# Redesigning an Antibody Fv Against a DUF1330 Domain Protein

Our target is a DUF1330 domain-containing protein from Burkholderiaceae. The binder is an antibody Fv, and residues are numbered sequentially along each chain, VH and VL.

Target sequence: MSAYVVAEVEVKDRAAYESYLPIAAEALKIYGGKFIARGGVAEALEGEPAKPRVVIIEFASAEQARRWHSSPEYAPGLKMRQAAADARLLLVDGL

Starting design: VH: QVQLVQSGAEVKKPGSSVKVSCKTSGGDIEFTAVNWVRQAPGQGPEWMGRVRFLYGSTNYAQKFQGRITITADKSTSTAYMELSSLTSEDTAIYYCARGSNDFYDYVFEYWGQGTLVTVSS VL: QSVLTQPPSASGTPGQRVTISCSGSSSSIYYYDFNWYQHLPGTAPKLLMSSDGYRGSGVPARFSGSKSGTSASLAISGLRSEDEADYYCASIDYRLRSIVFGGGTKLTVL

Backbone model:
């Protein structure tokens, strides 16, 4: 049963964030994450505006998404992202 | 170190089509989005659309919907823009542009050299 | 009818500070995502500033950007003759889900 990571990101330090992205992409590849939205226009139809950068990643399961997020391959990237950006990551069950 | 190299100038007749190529190098091609922007004489730039190499997905400006096709070929690192049903109002310099594949599809840090397309009767 | 309005021209003498305004005319210009491009005839446009604070490669520090509401300004301090160019703001029209450019400002250095 697919699961989705929905990330809303406000980049504070562009150079640091750029250094993070290859690490994130490699870790996603290892854990089978598939981008289904990445950096496109994100419009708030109702409520508070989304952060400027929105990413949606599909995983084969919620467990696989958690394994990615807590993985040793992602861990250095996680620290870099948290230092370079304000972000909110949600893990959402698919149908 | 990102570079974009476009195909050469073209002269076209009204009613025909043009296909402009944009070969990109440097950076991670998989996450690259290539945008097409044109500038007609005496006018500001006009965004036409984009393609993403990852899955070939596109977004087109409403003005060009129905006459524009933008494609990407990962194996040659080349994007293509085809515009059909040309009129003299399509005479312009056509640019391909890409941002960092890290952030946004809509910030154009790197540009091709431009391709002059002249539509004359 | 452009969603982004710029003055058609601006001028200054060497050493002066010049500002170029860009005003959004539609509520669909939201989040103040203004980018600035310099365009010299016969060349491709060059990114000067992005809305997230990024300064384009090789852009001198005397170029600065600001934004407030649906408007943005580009400031050039210590004006130099090589700054004579066309300047375009760009943003996102969320209603059209498109990138839009201002009509441009021709800067003349006297």
């Amino acid at each position: 049963m697919s699961a989705y990571v929905v990330a809303e990101v406000e980049v504070k330090d562009r150079a640091a964030y750029e250094s993070y992205l290859p690490i994130a992409a490699e870790a996603l590849k290892i854990y089978g994450g598939k981008f289904i939205a990445r950096g496109g226009v994100a419009e708030a139809l109702e409520g508070e505006p989304a952060k400027p950068r929105v990413v949606i990643i599909e995983f084969a399961s919620a467990e696989q998404a958690r394994r990615w997020h807590s993985s040793p391959e992602y861990a250095p990237g996680l620290k870099m992202r948290q230092a370079a950006a304000d972000a909110r990551l949600l893990l959402v069950d698919g149908l | 170190q990102v570079q974009l190299v476009q195909s050469g100038a073209e002269v076209k007749k009204p009613g025909s089509s043009v296909k402009v190529s944009c070969k990109t190098s440097g950076g991670d091609i998989e996450f690259t989005a290539v945008n097409w922007v044109r500038q007609a004489p005496g006018q500001g730039p006009e965004w036409m659309g984009r393609v993403r190499f990852l899955y070939g997905s596109t977004n087109y400006a409403q003005k060009f919907q129905g006459r524009i096709t933008i494609t990407a070929d990962k194996s040659t690192s080349t994007a293509y823009m085809e515009l059909s049903s040309l009129t003299s109002e399509d005479t312009a310099i056509y640019y391909c542009a890409r941002g960092s594949n890290d952030f946004y599809d809509y910030v154009f840090e790197y540009w091709g050299q431009g391709t002059l397309v002249t539509v004359s009767s | 009818q452009s969603v982004l309005t710029q003055p058609p021209s601006a001028s200054g003498t060497p050493g002066q500070r010049v500002t170029i305004s860009c005003s959004g005319s539609s509520s669909s210009i939201y989040y103040y995502d203004f980018n600035w491009y310099q365009h010299l005839p016969g060349t491709a446009p060059k990114l000067l500033m992005s809305s997230d604070g990024y300064r384009g490669s090789g852009v001198p520090a005397r170029f600065s950007g600001s934004k407030s509401g649906t408007s943005a300004s580009l400031a050039i301090s210590g004006l130099r003759s090589e700054d004579e160019a066309d300047y375009y703001c760009a943003s996102i029209d969320y209603r059209l889900r498109s990138i839009v450019f201002g009509g441009g400002t021709k800067l003349t250095v006297l």

Every structure and every binding outcome here is computed, not measured, so take each one as a prediction.

## VH D102Y

We begin in CDR-H3 of VH. Asp102 makes a hydrogen bond from its backbone to the target's Arg53, and the edit puts Tyr there. Predicted binding is essentially unchanged, so the starting design remains the best design so far. Tyr102 no longer shows the bond to Arg53 but rests against the target's Glu18, while VH Glu30 forms a salt bridge with the target's Lys29. Perhaps the new contacts offset the lost one.

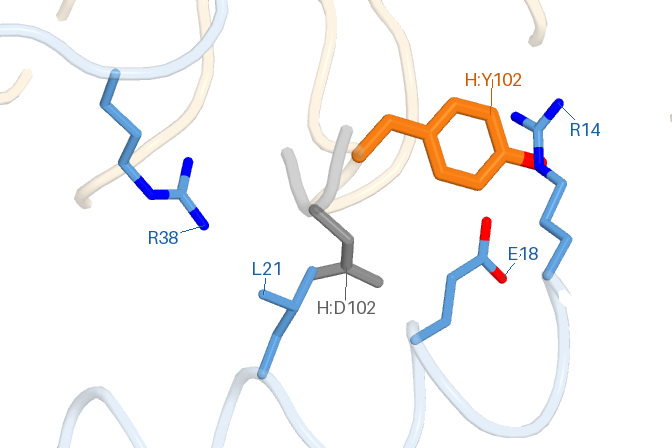
Close-up of VH D102Y near target residues Arg14, Glu18, Leu21 and Arg38, with the old side chain in gray, the new one in orange and the target in blue. These views use one predicted model apiece and draw its polar contacts as dashes; the text goes by what most predictions agree on, which may be fewer bonds.

## VL R97L

Now the light chain. In CDR-L3, VL Arg97 uses its side chain twice: a hydrogen bond to the backbone of the target's Val41 and a salt bridge with the target's Glu43. The edit to Leu removes the charge. Again the mutant is predicted to bind about as well as the best design so far, which is kept. Leu97 makes no lasting contact of its own, though VH Asp105 now sits against the target's Gly39. The charge pair with Glu43 seems to add little to the prediction here.

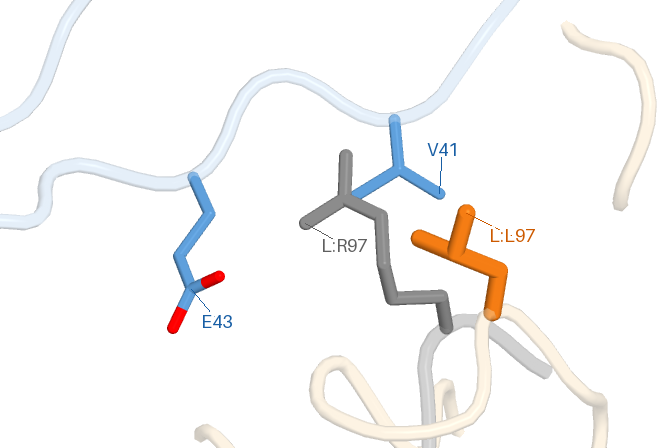
Close-up of VL R97L near target residues Val41 and Glu43.

## VH Y55D

In CDR-H2, the side chain of VH Tyr55 hydrogen-bonds to the backbone of the target's Phe35. The edit swaps this large aromatic residue for a short, charged Asp. This mutant is predicted to bind far worse, and the edit is dropped. The model can't place Asp55 reliably against the target. A likely reason is that a small acid can't replace the bulk of Tyr beside a greasy residue like Phe35.

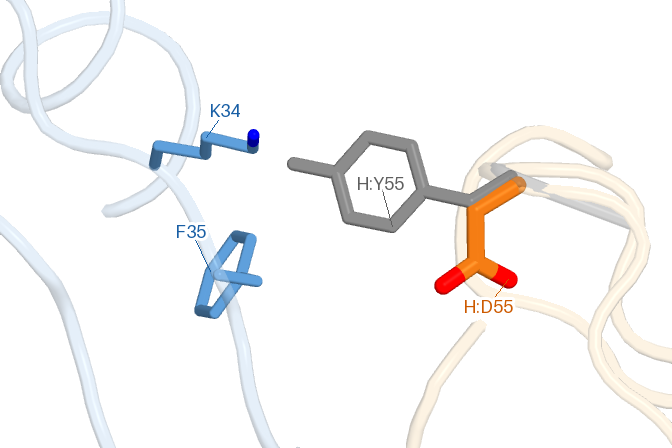
Close-up of VH Y55D, with the variant laid onto the earlier design's pose, near target residues Lys34 and Phe35.

## VH F103H

Back in CDR-H3, VH Phe103 nestles among the target's Val11, Arg14, Tyr17, Glu18 and Leu21, and its backbone hydrogen-bonds to Arg53. The edit makes it His. The modelled interaction gets very much weaker, so Phe103 stays. His103 has no dependable position in the model. His is smaller and more polar than Phe, which probably suits this partly greasy surface less well.

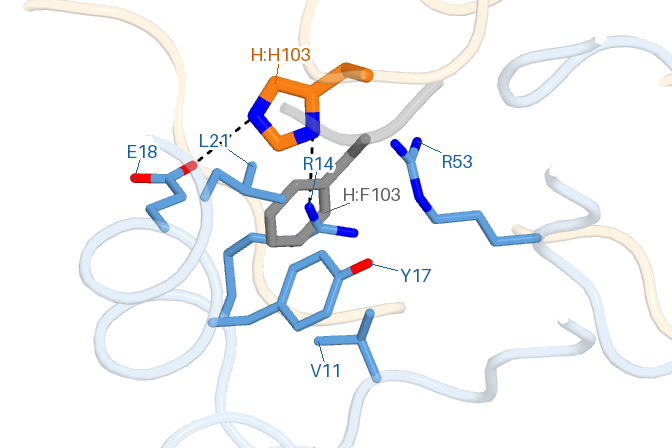
Close-up of VH F103H near target residues Val11, Arg14, Tyr17, Glu18, Leu21 and Arg53.

## VH F31G, F103V and Y104I

This mutant carries several edits, all in VH. Phe31, in CDR-H1, lies against the target's Ala25, Phe35 and Arg38, and becomes Gly. Phe103, whose surroundings we have just seen, becomes Val. Its neighbour Tyr104 covers the target's Pro52 and Arg53, and becomes Ile. Together they are predicted to bind worse than the best design so far, which carries on without them. None of the new residues is placed with confidence. All the edits remove an aromatic ring, and that shared loss may be the cause, but we can't say which one matters most.

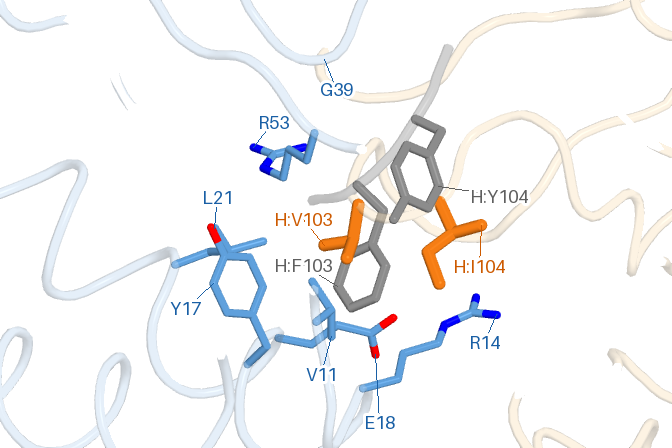
Close-up of VH F103V and Y104I near target residues Val11, Arg14, Tyr17, Glu18, Leu21, Gly39 and Arg53.

## VH N101P with VL Y54N and I92F

Here the edits span both chains. VH Asn101, in CDR-H3, only grazes the target's Arg38, and becomes Pro. VL Tyr54, in CDR-L2, leans on the target's Arg14, and becomes Asn. VL Ile92, in CDR-L3, touches the target's Val41, and becomes Phe.

Predicted binding is greatly improved, and all these edits are carried forward in a new best design so far. Pro101 now lies on Arg38 and hydrogen-bonds through its backbone to Arg53. The side chain of Asn54 bonds to the backbone of Val11, and Phe92 keeps the contact with Val41. Nearby, VH Asp28 and Asp102 both form salt bridges with Arg38, and VH Asp105 settles on Gly39, while VH Tyr55 gives up its bond to Phe35. The acids around the positively charged Arg38 plausibly help, but the edits came together, so none can claim the gain.

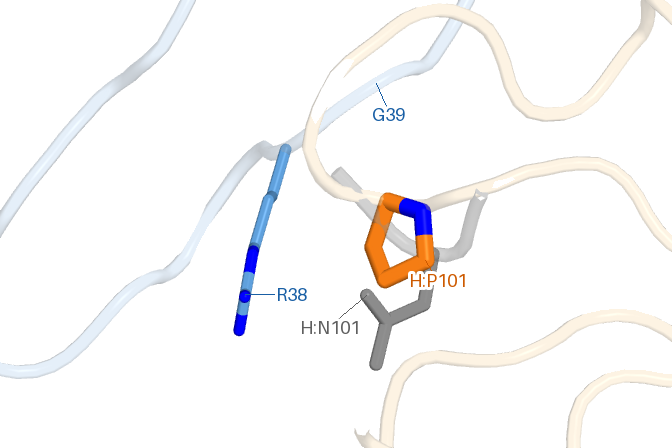
Close-up of VH N101P, with the old binder laid onto the new pose, near target residues Arg38 and Gly39.

## VH Y106F

VH Tyr106, in CDR-H3, rests on the target's Gly40 and Val41. The edit to Phe removes just the hydroxyl group. This mutant is predicted to bind worse, so Tyr106 is retained. Yet Phe106 touches the same two residues, and the contacts don't explain the drop. All we can say is that the hydroxyl appears to matter to the prediction.

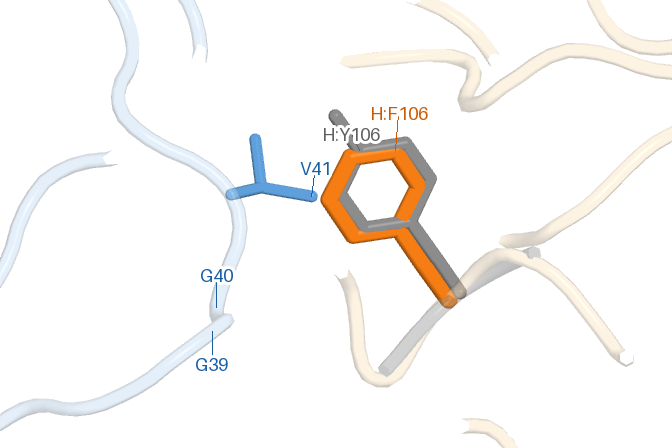
Close-up of VH Y106F near target residues Gly39, Gly40 and Val41.

## VL G56L

In CDR-L2, VL Gly56 has no side chain to offer and makes no lasting contact with the target. The edit gives it the greasy side chain of Leu. The modelled interaction gets stronger, and Leu56 joins the best design so far. It now packs against the target's Arg14, whose long side chain has a carbon-rich stretch that Leu can plausibly cover.

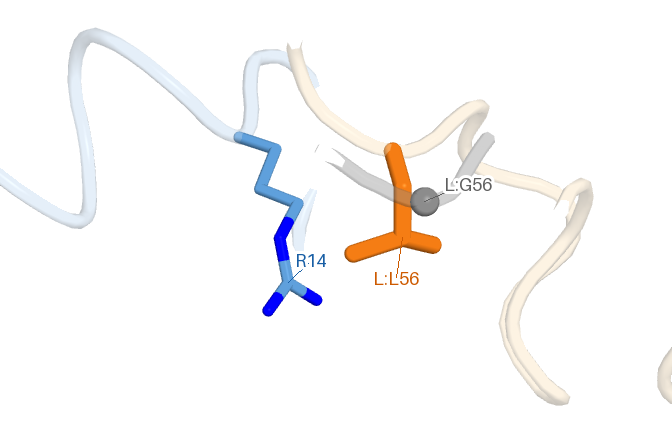
Close-up of VL G56L near target residue Arg14.

## VH F103Y

We return to VH Phe103, which in the current design touches the target's Arg14, Tyr17, Glu18 and Leu21 and keeps its backbone bond to Arg53. Tyr is the closest match to Phe, adding only a hydroxyl. Even so, the mutant is predicted to bind more weakly, and Phe103 stays. Tyr103 preserves most of the contacts, including the backbone bond, but loses Glu18; VL Tyr31 picks up the target's Pro49. The extra polar group may sit poorly here, which would also fit the result with His.

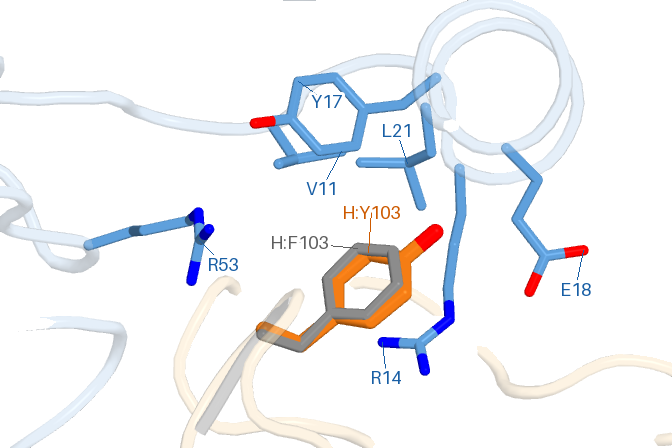
Close-up of VH F103Y near target residues Val11, Arg14, Tyr17, Glu18, Leu21 and Arg53.

## VH D105Y

VH Asp105, in CDR-H3, lies against the target's Gly39, and the two are joined backbone to backbone by a hydrogen bond. The edit puts a bulky Tyr in its place. Predicted binding is sharply reduced, and Asp105 is kept. The model loses any firm position for Tyr105. Its size is the likeliest problem, since the residue it replaces sits close to the target's backbone.

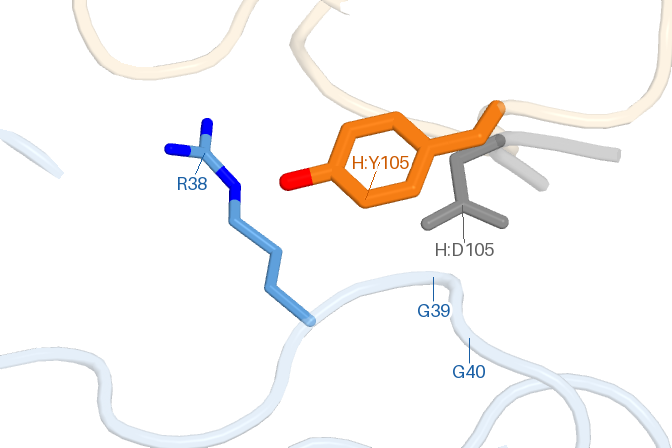
Close-up of VH D105Y near target residues Arg38, Gly39 and Gly40.

## VH D102E and Y106V with VL L56F

In the best design so far, VH Asp102 packs on the target's Leu21, forms a salt bridge with Arg38 and bonds through its backbone to Arg53; it becomes Glu. VH Tyr106, on Gly40 and Val41, becomes Val. VL Leu56, on Arg14, becomes Phe.

The combination is predicted to bind far worse, and none of it is adopted. Glu102 keeps Leu21 and the bond to Arg53 but not the salt bridge. Val106 reaches only Val41, while Phe56 still covers Arg14. VH Pro101 loses both its contacts, and VH Glu109 ends up near the target's Glu18, where like charges should repel. Losing the charge pairing at Arg38 may contribute, but the edits can't be separated.

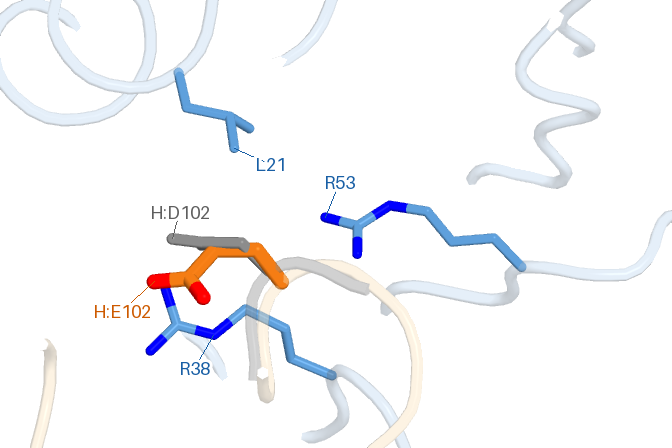
Close-up of VH D102E near target residues Leu21, Arg38 and Arg53.

## VL Y31F

VL Tyr31, in CDR-L1, has no lasting contact with the target in the current design. The edit to Phe takes away its hydroxyl. Surprisingly for so small a change, the mutant is predicted to bind much more weakly, and Tyr31 stays. Phe31 makes no lasting contact either, so the interface offers no explanation.

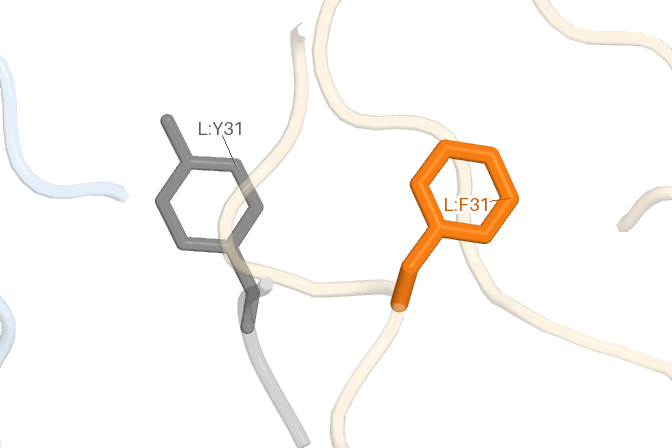
Close-up of VL Y31F, with the old binder laid onto the new pose and no target residue close enough to be drawn.

## VH P101E

VH Pro101 lies on the target's Arg38 and hydrogen-bonds through its backbone to Arg53. The edit to Glu places an acid beside a basic residue. Nevertheless, this mutant is predicted to bind worse, and Pro101 is retained. Glu101 still packs on Arg38, but its backbone bond now goes there instead of to Arg53, and no salt bridge appears. VH Phe31 also moves onto Arg38. Losing the link to Arg53 may cost more than the added charge returns.

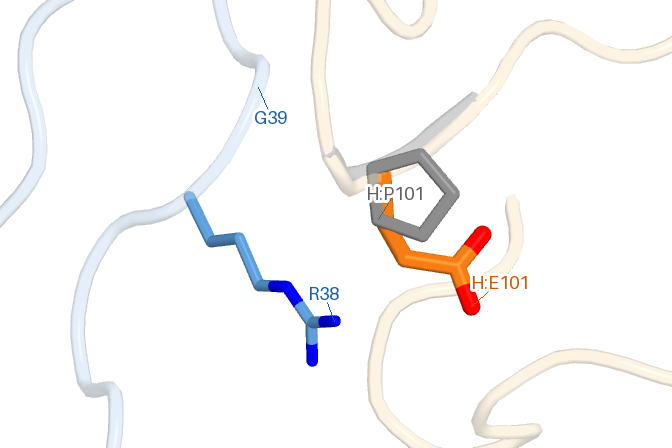
Close-up of VH P101E near target residues Arg38 and Gly39.

## VH D102A and E109K with VL R97K

VH Asp102, with its salt bridge to the target's Arg38, becomes Ala. VH Glu109, in CDR-H3, holds a salt bridge with the target's Arg14, and becomes Lys. VL Arg97, paired with Glu43, becomes Lys, which keeps its positive charge.

The modelled interaction gets drastically weaker, and the best design so far is left alone. None of the replacements finds a dependable position. Two acids facing basic residues are gone, and Lys109 would bring positive charge towards Arg14, so lost charge pairing is a reasonable suspect. How the blame divides remains unknown.

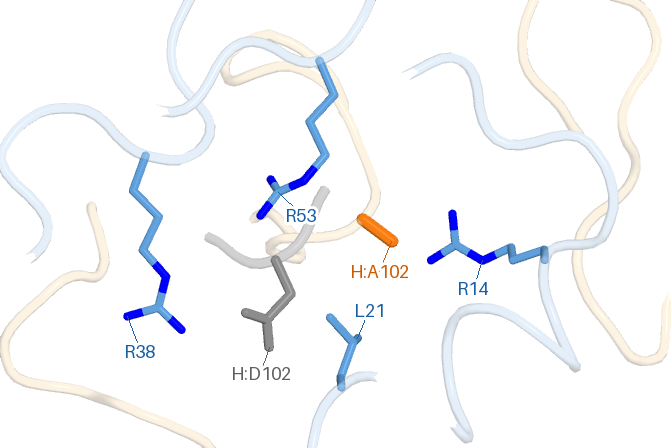
Close-up of VH D102A, with the variant laid onto the earlier design's pose, near target residues Arg14, Leu21, Arg38 and Arg53.

## VH P101M and Y104L with VL R55D

VH Pro101, on Arg38 and bonded to Arg53, becomes Met. VH Tyr104, on Pro52 and Arg53, becomes Leu. VL Arg55, in CDR-L2, sits at the margin near the target's Arg14 and becomes Asp.

This mutant is predicted to bind far worse, and its edits are set aside. Met101 still covers Arg38 but lacks the backbone bond to Arg53. Leu104 keeps its partners, and Asp55 comes near the target's Asp13, another acid. VL Tyr32 gains Lys51, while VH Asp28 loses its salt bridge with Arg38 and VH Asp105 its packing on Gly39. Repulsion between the acids may add to the damage, though no single edit can be blamed.

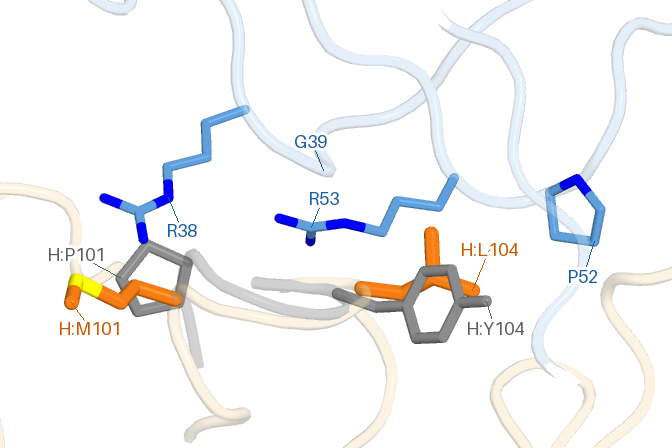
Close-up of VH Y104L and P101M near target residues Arg38, Gly39, Pro52 and Arg53.

## VL Y31R

VL Tyr31 again, still without a lasting contact. This time the edit is to Arg, long and positively charged. The mutant is predicted to bind better, and Arg31 enters the best design so far. It comes only marginally close to the target's Ala42, Pro49 and Pro52, too little to account for the gain with any confidence.

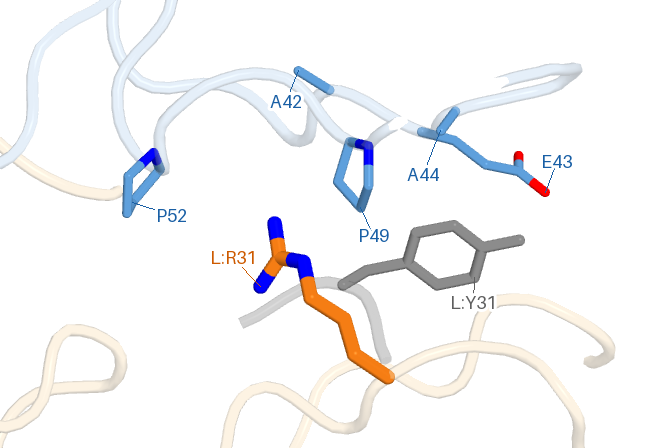
Close-up of VL Y31R near target residues Ala42, Glu43, Ala44, Pro49 and Pro52.

## VH D102P

VH Asp102 still packs on Leu21, pairs with Arg38 and bonds to Arg53. The edit to Pro removes its charge. Predicted binding is severely reduced, and Asp102 stays. Pro102 has only a backbone hydrogen bond to Arg38. Around it, VH Pro101 loses its contacts with Arg38 and Arg53, and VH Phe103 trades Arg14 for Arg53, while VH Phe31 reaches Phe35. The missing salt bridge is a likely part of the loss.

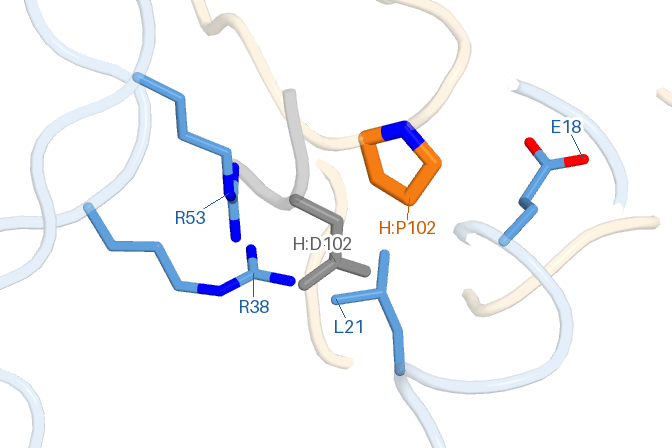
Close-up of VH D102P near target residues Glu18, Leu21, Arg38 and Arg53.

## VH E109D

VH Glu109 holds its salt bridge with the target's Arg14. Asp carries the same charge on a side chain shorter by one carbon. Yet this mutant is predicted to bind far worse, and Glu109 is kept. The salt bridge disappears, and Asp109 sits near Glu18, like charge beside like. VH Phe31 gains Arg38 and Tyr104 gains Gly39, but Asp28 and Pro101 lose Arg38, and Phe103 loses Glu18. The shorter acid probably can't reach Arg14 well.

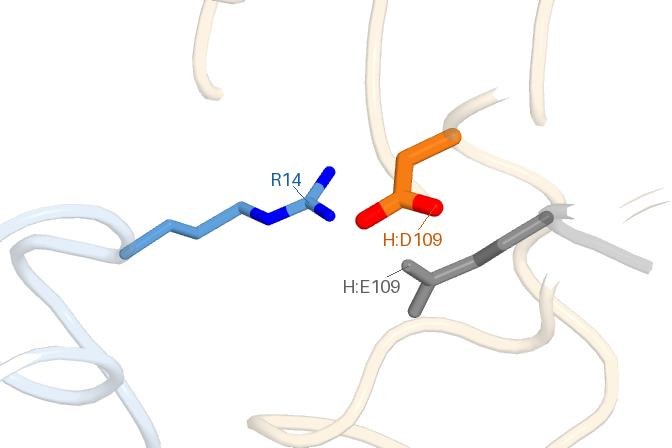
Close-up of VH E109D near target residue Arg14.

## The overall best design

The overall best is the design with VL Arg31. It differs from the start by VH N101P and VL Y31R, Y54N, G56L and I92F, and is predicted to bind far better than the starting design.

Final design: VH: QVQLVQSGAEVKKPGSSVKVSCKTSGGDIEFTAVNWVRQAPGQGPEWMGRVRFLYGSTNYAQKFQGRITITADKSTSTAYMELSSLTSEDTAIYYCARGSPDFYDYVFEYWGQGTLVTVSS VL: QSVLTQPPSASGTPGQRVTISCSGSSSSIYRYDFNWYQHLPGTAPKLLMSSDGNRLSGVPARFSGSKSGTSASLAISGLRSEDEADYYCASFDYRLRSIVFGGGTKLTVL

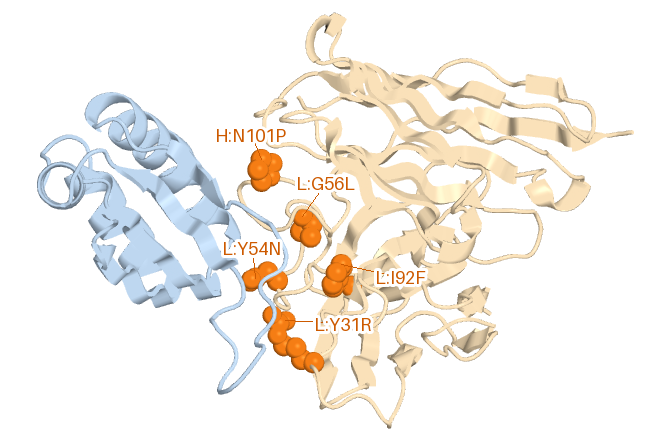
The whole final complex, with the target in pale blue, the binder in pale orange and the side chains that differ from the start as orange spheres.

## What this target wants from a binder

The predictions favor an interface carried mainly by CDR-H3. At its centre, VH position 103 wants Phe against Arg14, Tyr17, Glu18 and Leu21; His and even Tyr fare worse.

Around it, the target's basic residues call for well-placed acids. Position 109 wants Glu for Arg14, since Asp fails. Position 102 favors Asp for Arg38 once Pro101 is in place, although Tyr was tolerated in the starting design. Position 105 wants a compact residue such as Asp beside Gly39, and position 106 wants Tyr.

Pro at 101 looks better than Glu, but its original gain came jointly with VL Asn54 and Phe92. In CDR-H2, Asp is a poor substitute for Tyr55.

On the light chain, Leu56 covering Arg14 is favored over Gly. Arg31 is also favored, for reasons the contacts leave open, and Arg97 looked dispensable when replaced by Leu in the starting design.

What to avoid is bulk against Gly39, polar substitutes for Phe103, and acids that drift towards Glu18 or Asp13.